Mutating a minibinder against a Bacteroidales caspase family protein

The target was a caspase family protein from Bacteroidales, or possibly one domain of it.

Target sequence: MTKIFIFLSLLVMSLVTKAETYVVCVGIGTYADSKVRNLSKAEKDAKAMAGFYKKGTENVMTITGKYATKTQILKSLRSQFGRAMAGDKIVFYFSGHGYPGGFCPYEMSRLEEGLSYSEVIKVMSQSKAKDKMIFADACNSGLIREGSVVAKPETGSVMLFLSSRGNEYSIESPLLSNGYFTNYLLHGLGGKADANRDRRITAKELYEYVSAGVSQLSKGKQHPVMWGKFDDEMVIVRYGKK

Starting binder: DLVIDEEDYEKYFGKYGKYFDTLVELAKEAYEIYKRGGEEAVRKFAKEVEGYFYLDAEELLAIKEFWKEYFRREE

Predicted starting complex, target first:
């Protein structure tokens, strides 16, 4: 009798556990190195992505400007995503400069100071979370010599949705060039990506909406990419009763 | 799952959603508003759609330069 009671109590506890989403949004518009071009929308875009996620979860961390050092970003990823359990989701959003192998943190002036895709993916892969997502709106930093070729990173089950291909150092448009990806991402997540109107926005739906929109806006010069081993039907957001 | 209130979904597709399938369409609308009522009209529109399109008045006003450049090539 005691063993059956303990077993049923553990079963009941597992049935009432709610799935959580843990989010870190990073935005860097002004870099420590004054030779690095400013990005007027990067911090605003990170805050807008954080604002979107706050509609569905309280577990949102935002890091901007001078606080977005490599050490602080990695510490925050470990801390925030370490909270996740097997049924949970984790999301990393980055807006700022990139290089072919990763993201440029605030203090970056040399390649070895970069935050590589591999480093972020390693941290996220250590999380217990079911679904692991990276959204990156990254512009060419100018820190890497021309002709560099970006190898597709080992992503595993981590979804990596990048604003452009590694060899697409887009010619800067003075309007909306920084944040084109983020603007379409937010419109898509807000509902426009829900192609079949079932109130579920899947990875496939989001990719199709955002990629088409960015390609159109850039007149075919910029093509977002989505990498990783995950179900195309992985739900990014659902609209319903909480 | 990340769950957001269905009321936000219905608001998004209701009054404004049918007119703004892409940022190009939003840019066109902002430019038409600017032509009819200048900066004041665009600022009023920005405040009205706050929280739906994630662009502020300064971004919507800057769009008129995008609009001129975008459509000049099509002429």
């Amino acid at each position: 009798m005691t063993k059956i009671f303990i077993f049923l109590s553990l079963l009941v506890m597992s049935l009432v556990t709610k799935a959580e989403t843990y989010v870190v949004c990073v935005g860097i518009g002004t870099y420590a190195d004054s030779k690095v071009r400013n990005l007027s929308k990067a911090e605003k875009d990170a805050k807008a992505m954080a604002g979107f996620y706050k509609k569905g979860t309280e577990n949102v961390m935002t890091i901007t400007g001078k606080y977005a050092t490599k050490t602080q970003i990695l510490k925050s990823l470990r801390s925030q995503f370490g909270r996740a359990m097997a049924g949970d989701k984790i999301v990393f959003y980055f807006s700022g400069h990139g290089y072919p192998g990763g993201f440029c943190p605030y203090e970056m002036s040399r390649l070895e100071e970069g935050l590589s895709y591999s480093e972020v993916i390693k941290v996220m892969s250590q999380s217990k979370a079911k679904d692991k997502m990276i959204f990156a709106d990254a512009c060419n930093s100018g820190l890497i010599r021309e002709g560099s070729v970006v190898a597709k990173p080992e992503t595993g089950s981590v979804m990596l949705f990048l604003s452009s291909r590694g060899n697409e150092y887009s010619i800067e448009s003075p309007l909306l060039s920084n944040g084109y990806f983020t603007n379409y991402l937010l419109h898509g997540l807000g509902g426009k990506a829900d192609a079949n109107r079932d109130r579920r926005i899947t990875a496939k739906e989001l990719y199709e909406y955002v990629s088409a929109g960015v390609s159109q806006l850039s007149k075919g010069k910029q093509h977002p990419v989505m990498w990783g081993k995950f179900d195309d039907e992985m739900v990014i957001v659902r609209y319903g009763k909480k | 799952d990340l769950v957001i209130d269905e009321e936000d979904y219905e608001k998004y597709f209701g009054k404004y959603g049918k007119y703004f399938d892409t940022l190009v369409e939003l840019a066109k609308e902002a430019y038409e508003i600017y032509k009819r009522g200048g900066e004041e009209a665009v600022r009023k529109f920005a405040k009205e759609v706050e929280g739906y399109f994630y662009l502020d008045a300064e971004e919507l006003l800057a769009i008129k330069e995008f609009w001129k450049e975008y459509f000049r090539r099509e002429e």

All structures and outcomes here were computed rather than measured, and real binding may differ.

1. The first trial combined V3→T + L55→Y. Binder V3 rested against target R238, G240 and K242, while binder L55 grazed target L176 and N183. The pair was likely a setback. The variant could not be placed reliably on the target, leaving the cause unclear.

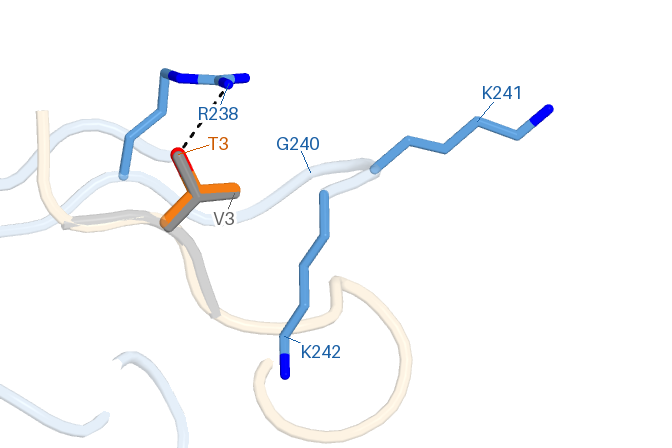
V3→T, with the old side chain in gray, the new one in orange, and target R238, G240, K241 and K242 in blue. Only one of the repeated predictions is pictured each time, with dashes for its possible hydrogen bonds; the text counts only contacts that most of the models share.

2. I4→L altered a loop residue that lay against target F52, K55, V237 and Y239. Predicted binding was enhanced, and the variant became the parent sequence for the next trial. Leucine kept those neighbors and the backbone hydrogen bonds to target R238 and G240, so its different branching may simply have fitted this largely hydrophobic patch better.

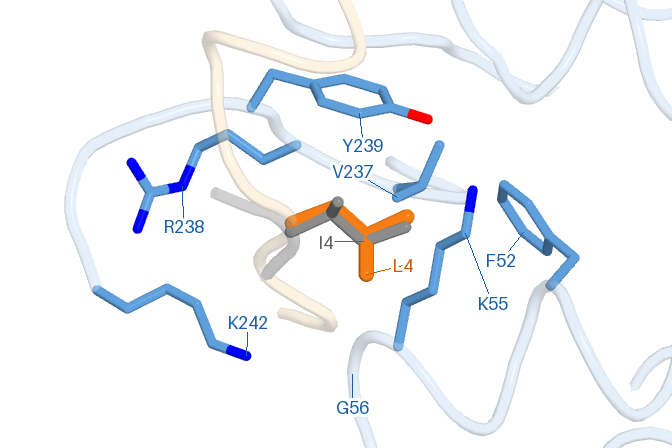
I4→L among target F52, K55, V237, R238 and Y239.

3. F20→T removed a loop's aromatic ring from beside target H187 and K192. In the model, it appeared to leave the binder far worse at binding, with no dependable bound arrangement. Small, polar threonine may have lacked the shape to support this loop.

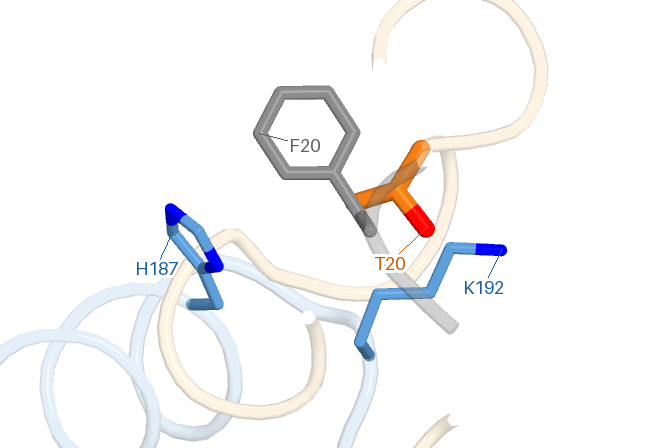
F20→T overlaid on the earlier design's pose, with target H187 and K192.

4. Next came L2→F + E6→D + Y70→D. Binder L2 touched target Y53, G56, T57 and V237; the binder's helical E6 and Y70 met target G240 and K219, respectively. The prediction was that the set strengthened binding, and it was carried forward. Phenylalanine also reached target T21, F52 and K89, while binder D6 and D70 formed salt bridges with target R199 and K219. Broader packing or charge pairing could have been responsible.

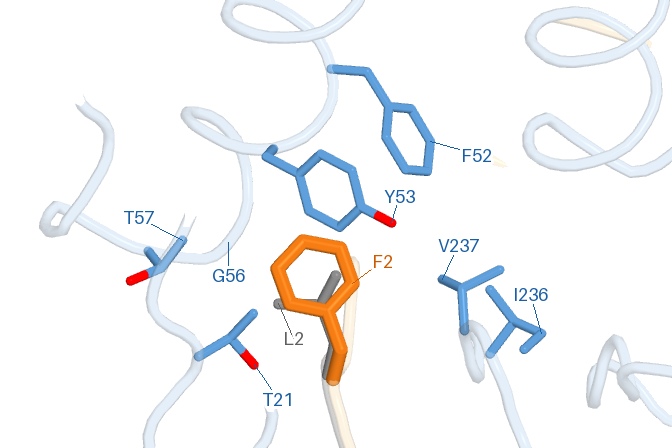
L2→F beside target T21, F52, Y53, G56, T57 and V237.

5. K15→G + K64→M replaced lysines in a loop and the fourth helix, neither in steady contact with the target. This was likely an improvement, and both mutations joined the parent sequence. The new residues made no lasting contact either. Binder E59 regained a salt bridge to target K44, but other contacts disappeared, so the interface offered no clear explanation.

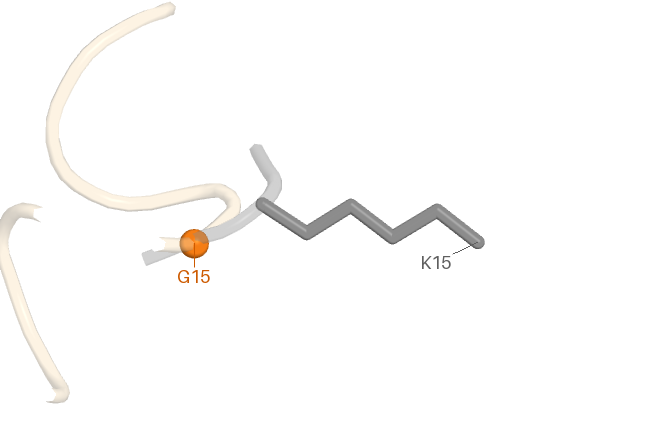
K15→G, with no target residue near enough to draw.

6. This trial examined F66→L, in the fourth helix, where the ring leaned on target L175, L176 and K219. Modelled binding was essentially unaffected, and the parent sequence stayed. Leucine retained the packing and backbone hydrogen bond with target K219, suggesting that the ring was dispensable.

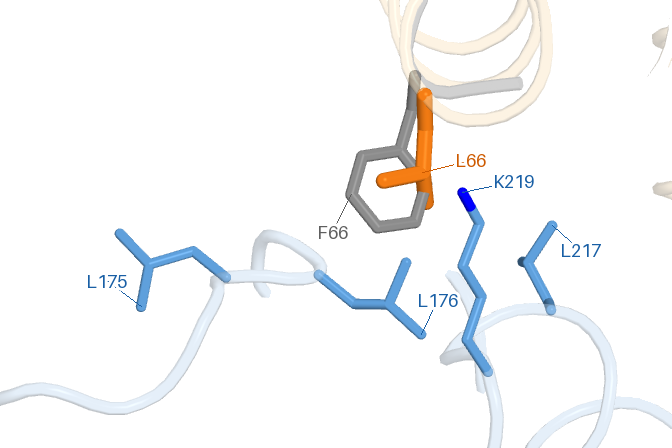
F66→L near target L175, L176, L217 and K219.

7. K18→H + I63→F + F66→Y changed that ring again, along with a lysine skimming target K192 and an isoleucine against target Y180 and L217. The model suggested a binder far worse at holding its target. Binder F63 touched target L176 in place of L217, and binder E59 lost its hold on target Y180. Extra bulk may have displaced the fourth helix, though no mutation was isolated.

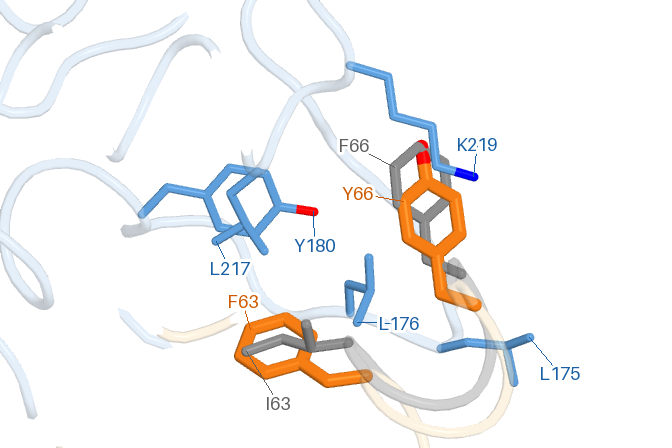
F66→Y + I63→F with target L175, L176, Y180, L217 and K219.

8. D5→N + F20→L involved loop residues with only faint contacts in the parent sequence: the aspartate with target Y239 and G240, the phenylalanine with target K192. The pair was expected to weaken binding greatly, and no trustworthy pose emerged. Together with trial 3, this hinted that binder F20 mattered for the binder's own shape, although D5→N could have contributed.

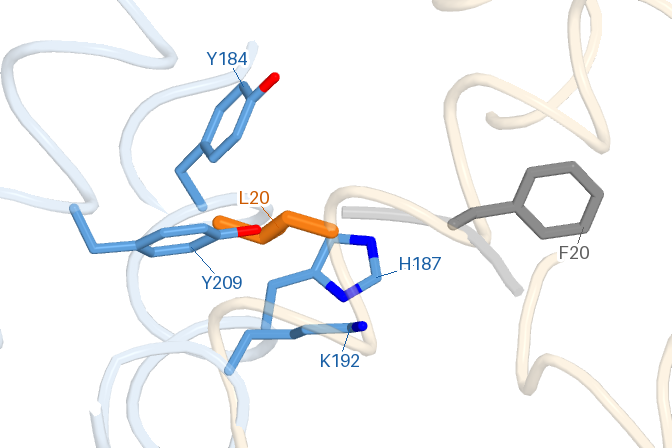
F20→L overlaid on the earlier design's pose, with target Y184, H187, K192 and Y209.

9. F66→M put a flexible side chain where the ring met target L175, L176 and K219. It was likely a wash and was not kept. Methionine touched target L176 and L217 and preserved the backbone bond to K219, so several hydrophobic shapes seemed acceptable here.

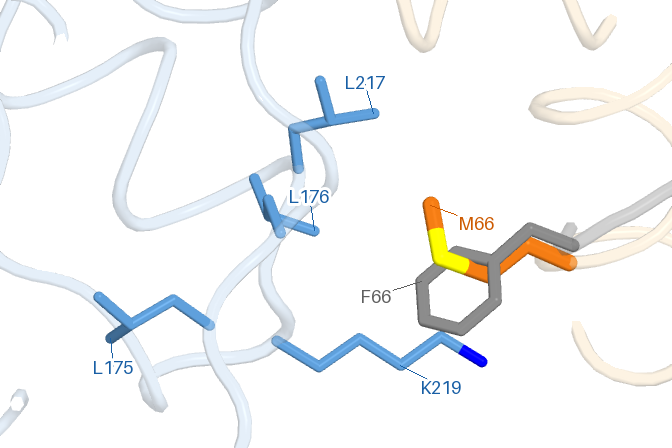
F66→M near target L175, L176, L217 and K219.

10. In F2→N + D8→E, the phenylalanine had covered a broad target patch including T21, F52, Y53 and V237, while the first-helix aspartate hardly reached target K55 and Y239. Computed binding was enhanced, and both mutations entered the parent sequence. Asparagine hydrogen-bonded to target T21, the longer glutamate formed a salt bridge with target K55, and binder Y54 gained a hydrogen bond to target D45. These polar gains may together have outweighed the lost packing.

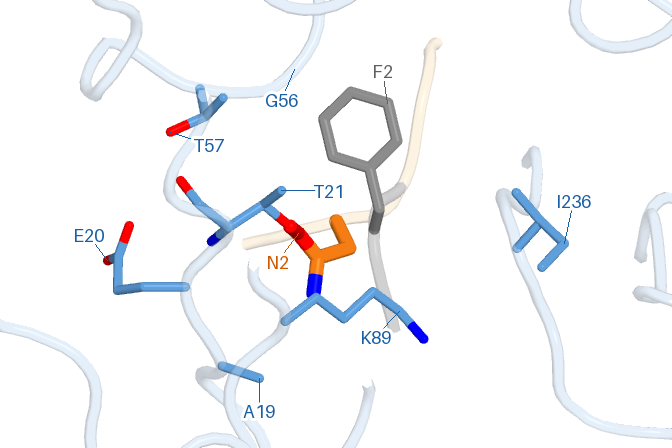
F2→N beside target A19, E20, T21, G56 and T57.

11. D5→Q changed a loop residue that only brushed target Y239, G240 and K242. In the model, the binder appeared worse at binding. Glutamine remained peripheral, while binder Y54 lost a backbone hydrogen bond to target H187. The local contacts explained little, though aspartate's charge may have suited the target's lysine-rich tail.

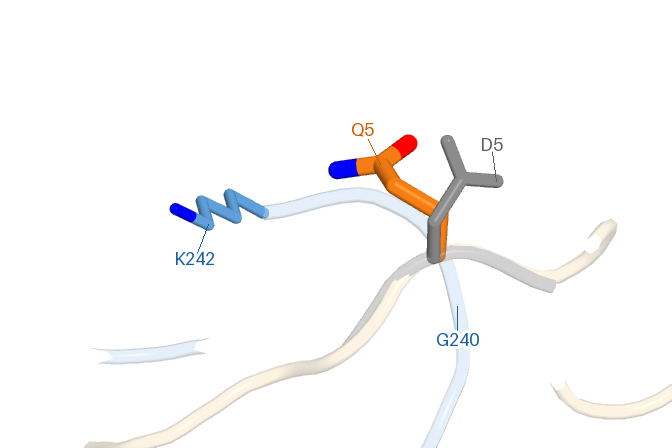
D5→Q next to target G240 and K242.

12. L23→F + F53→Q + I63→L altered hydrophobic contacts: the second-helix leucine with target Y180, Y184 and H187, the loop phenylalanine with target H187, and the isoleucine with target Y180 and L217. The forecast was much weaker binding. Binder F23 still engaged the target, but Q53 lost steady contact and L63 scarcely reached it. Thinner packing was a plausible cause, though blame could not be divided.

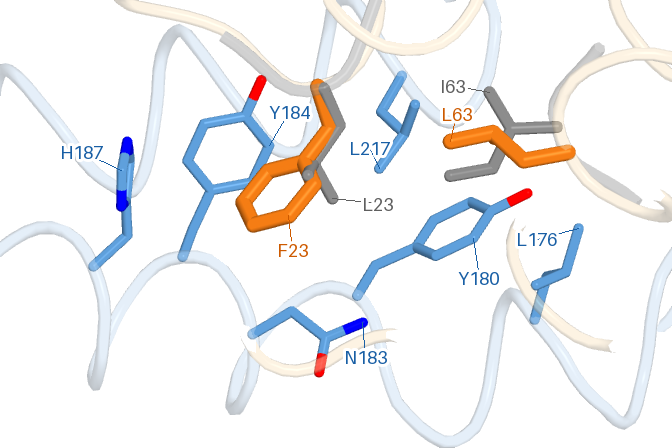
L23→F + I63→L among target L176, Y180, Y184, H187 and L217.

13. D70→P replaced the aspartate paired with target K219. It was likely a step backward. Proline made only glancing contact with that lysine, so the lost salt bridge may have mattered, as may proline's tendency to disrupt a helix.

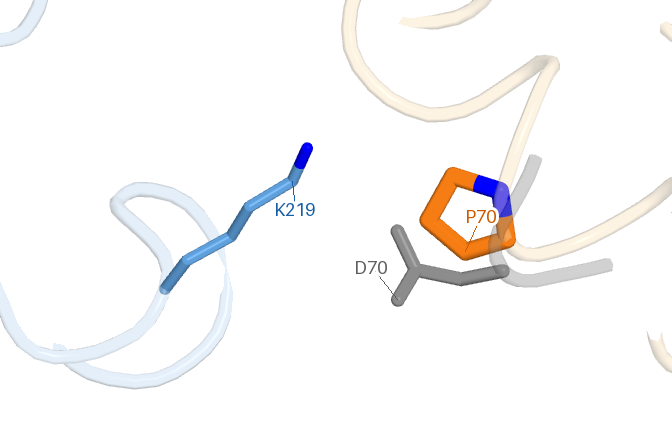
D70→P beside target K219.

14. This trial examined Y12→F + V24→A + D56→L. The tyrosine touched target G190, the valine met target Q216 and L217, and the aspartate paired with target K44. Predicted binding was diminished. Phenylalanine packed more widely, but alanine barely reached the surface and leucine could not form the salt bridge, losses that perhaps outweighed the gain.

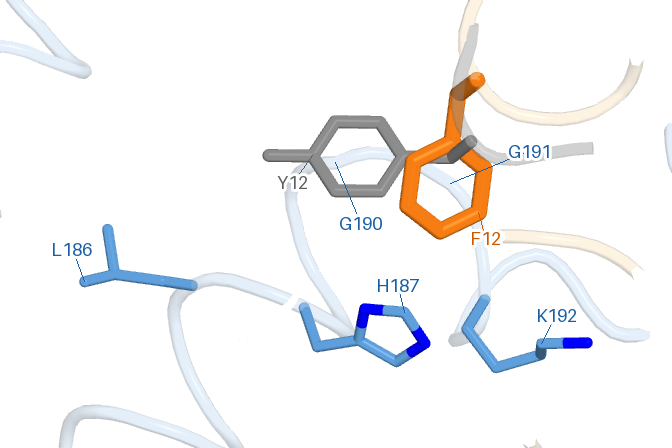
Y12→F with target L186, H187, G190, G191 and K192.

15. E8→D + D21→Y + L23→I changed the salt-bridge partners of target K55 and K192, plus the leucine against target Y180, Y184 and H187. The modelled binder came out worse at binding. Both bridges vanished, and isoleucine shifted toward target N183 and L217. Aspartate was probably too short and tyrosine lacked the charge, but their separate costs were unknown.

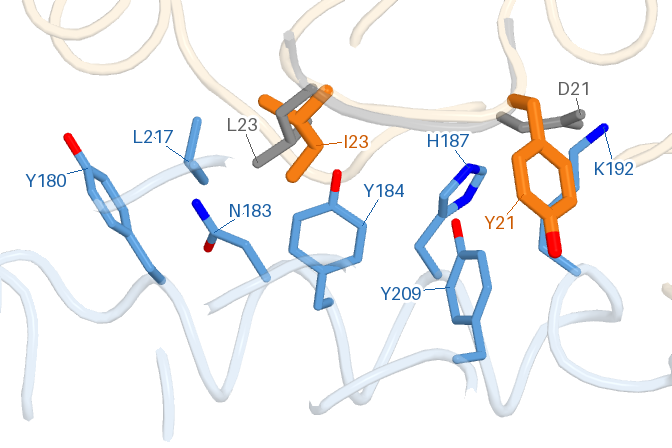
L23→I + D21→Y among target Y180, Y184, H187, K192 and Y209.

16. Y9→I + D21→M + L23→D revisited the partner of target K192 and the same leucine, along with a first-helix tyrosine hydrogen-bonded to target D194 and R197. Binding was expected to weaken sharply, and the model found no convincing placement. Losing the hydroxyl, breaking the salt bridge or putting a charge against aromatic rings could each have hurt.

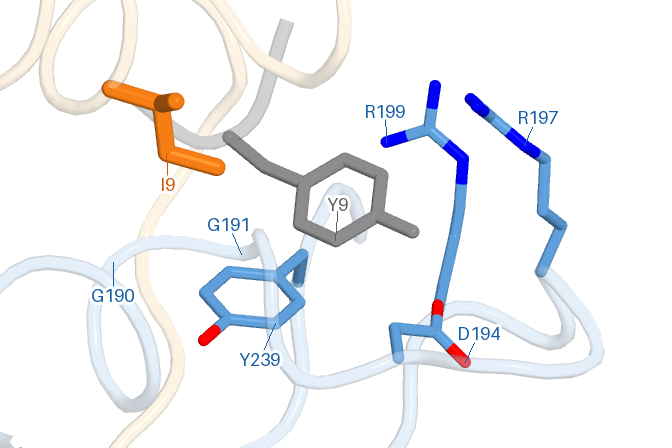
Y9→I near target G191, D194, R197, R199 and Y239.

The best design came from trial 10 and was predicted to be far better than the start. It carried L2→N + I4→L + E6→D + D8→E + K15→G + K64→M + Y70→D.

Final binder: DNVLDDEEYEKYFGGYGKYFDTLVELAKEAYEIYKRGGEEAVRKFAKEVEGYFYLDAEELLAIMEFWKEDFRREE

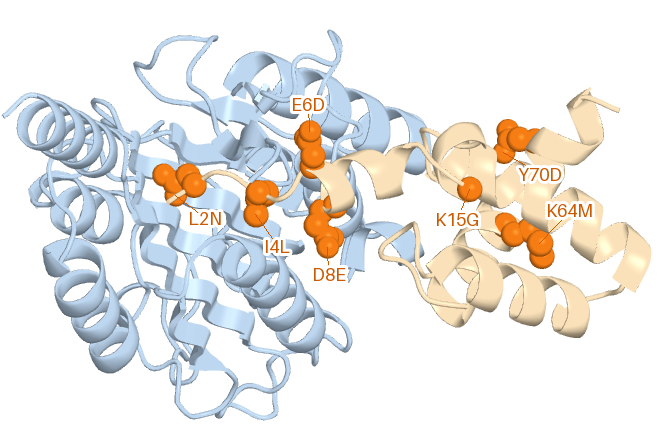
The whole final complex, with the target in pale blue, the binder in pale orange and side chains that differ from the start as orange spheres.

The predictions favored hydrophobic contacts surrounded by acidic side chains. Leucine at binder position 4, against target F52 and Y239, was the only improvement isolated by a single mutation. Binder L23 and I63 covered the target surface around Y180, Y184 and L217, and every combination that changed either fared worse. Binder Y9 supplied both a ring and hydrogen bonds. Among the binder's acids, D6 and E10 paired with target R199, E8 with target K55, D21 with target K192, D56 and E59 with target K44, and D70 with target K219.

The model left room for either aromatic packing or hydrogen bonding at binder position 2, and for phenylalanine, leucine or methionine at 66. It argued against removing the binder's F20 ring, replacing D5, putting proline at 70, or combining mutations that stripped away salt bridges or central hydrophobic packing.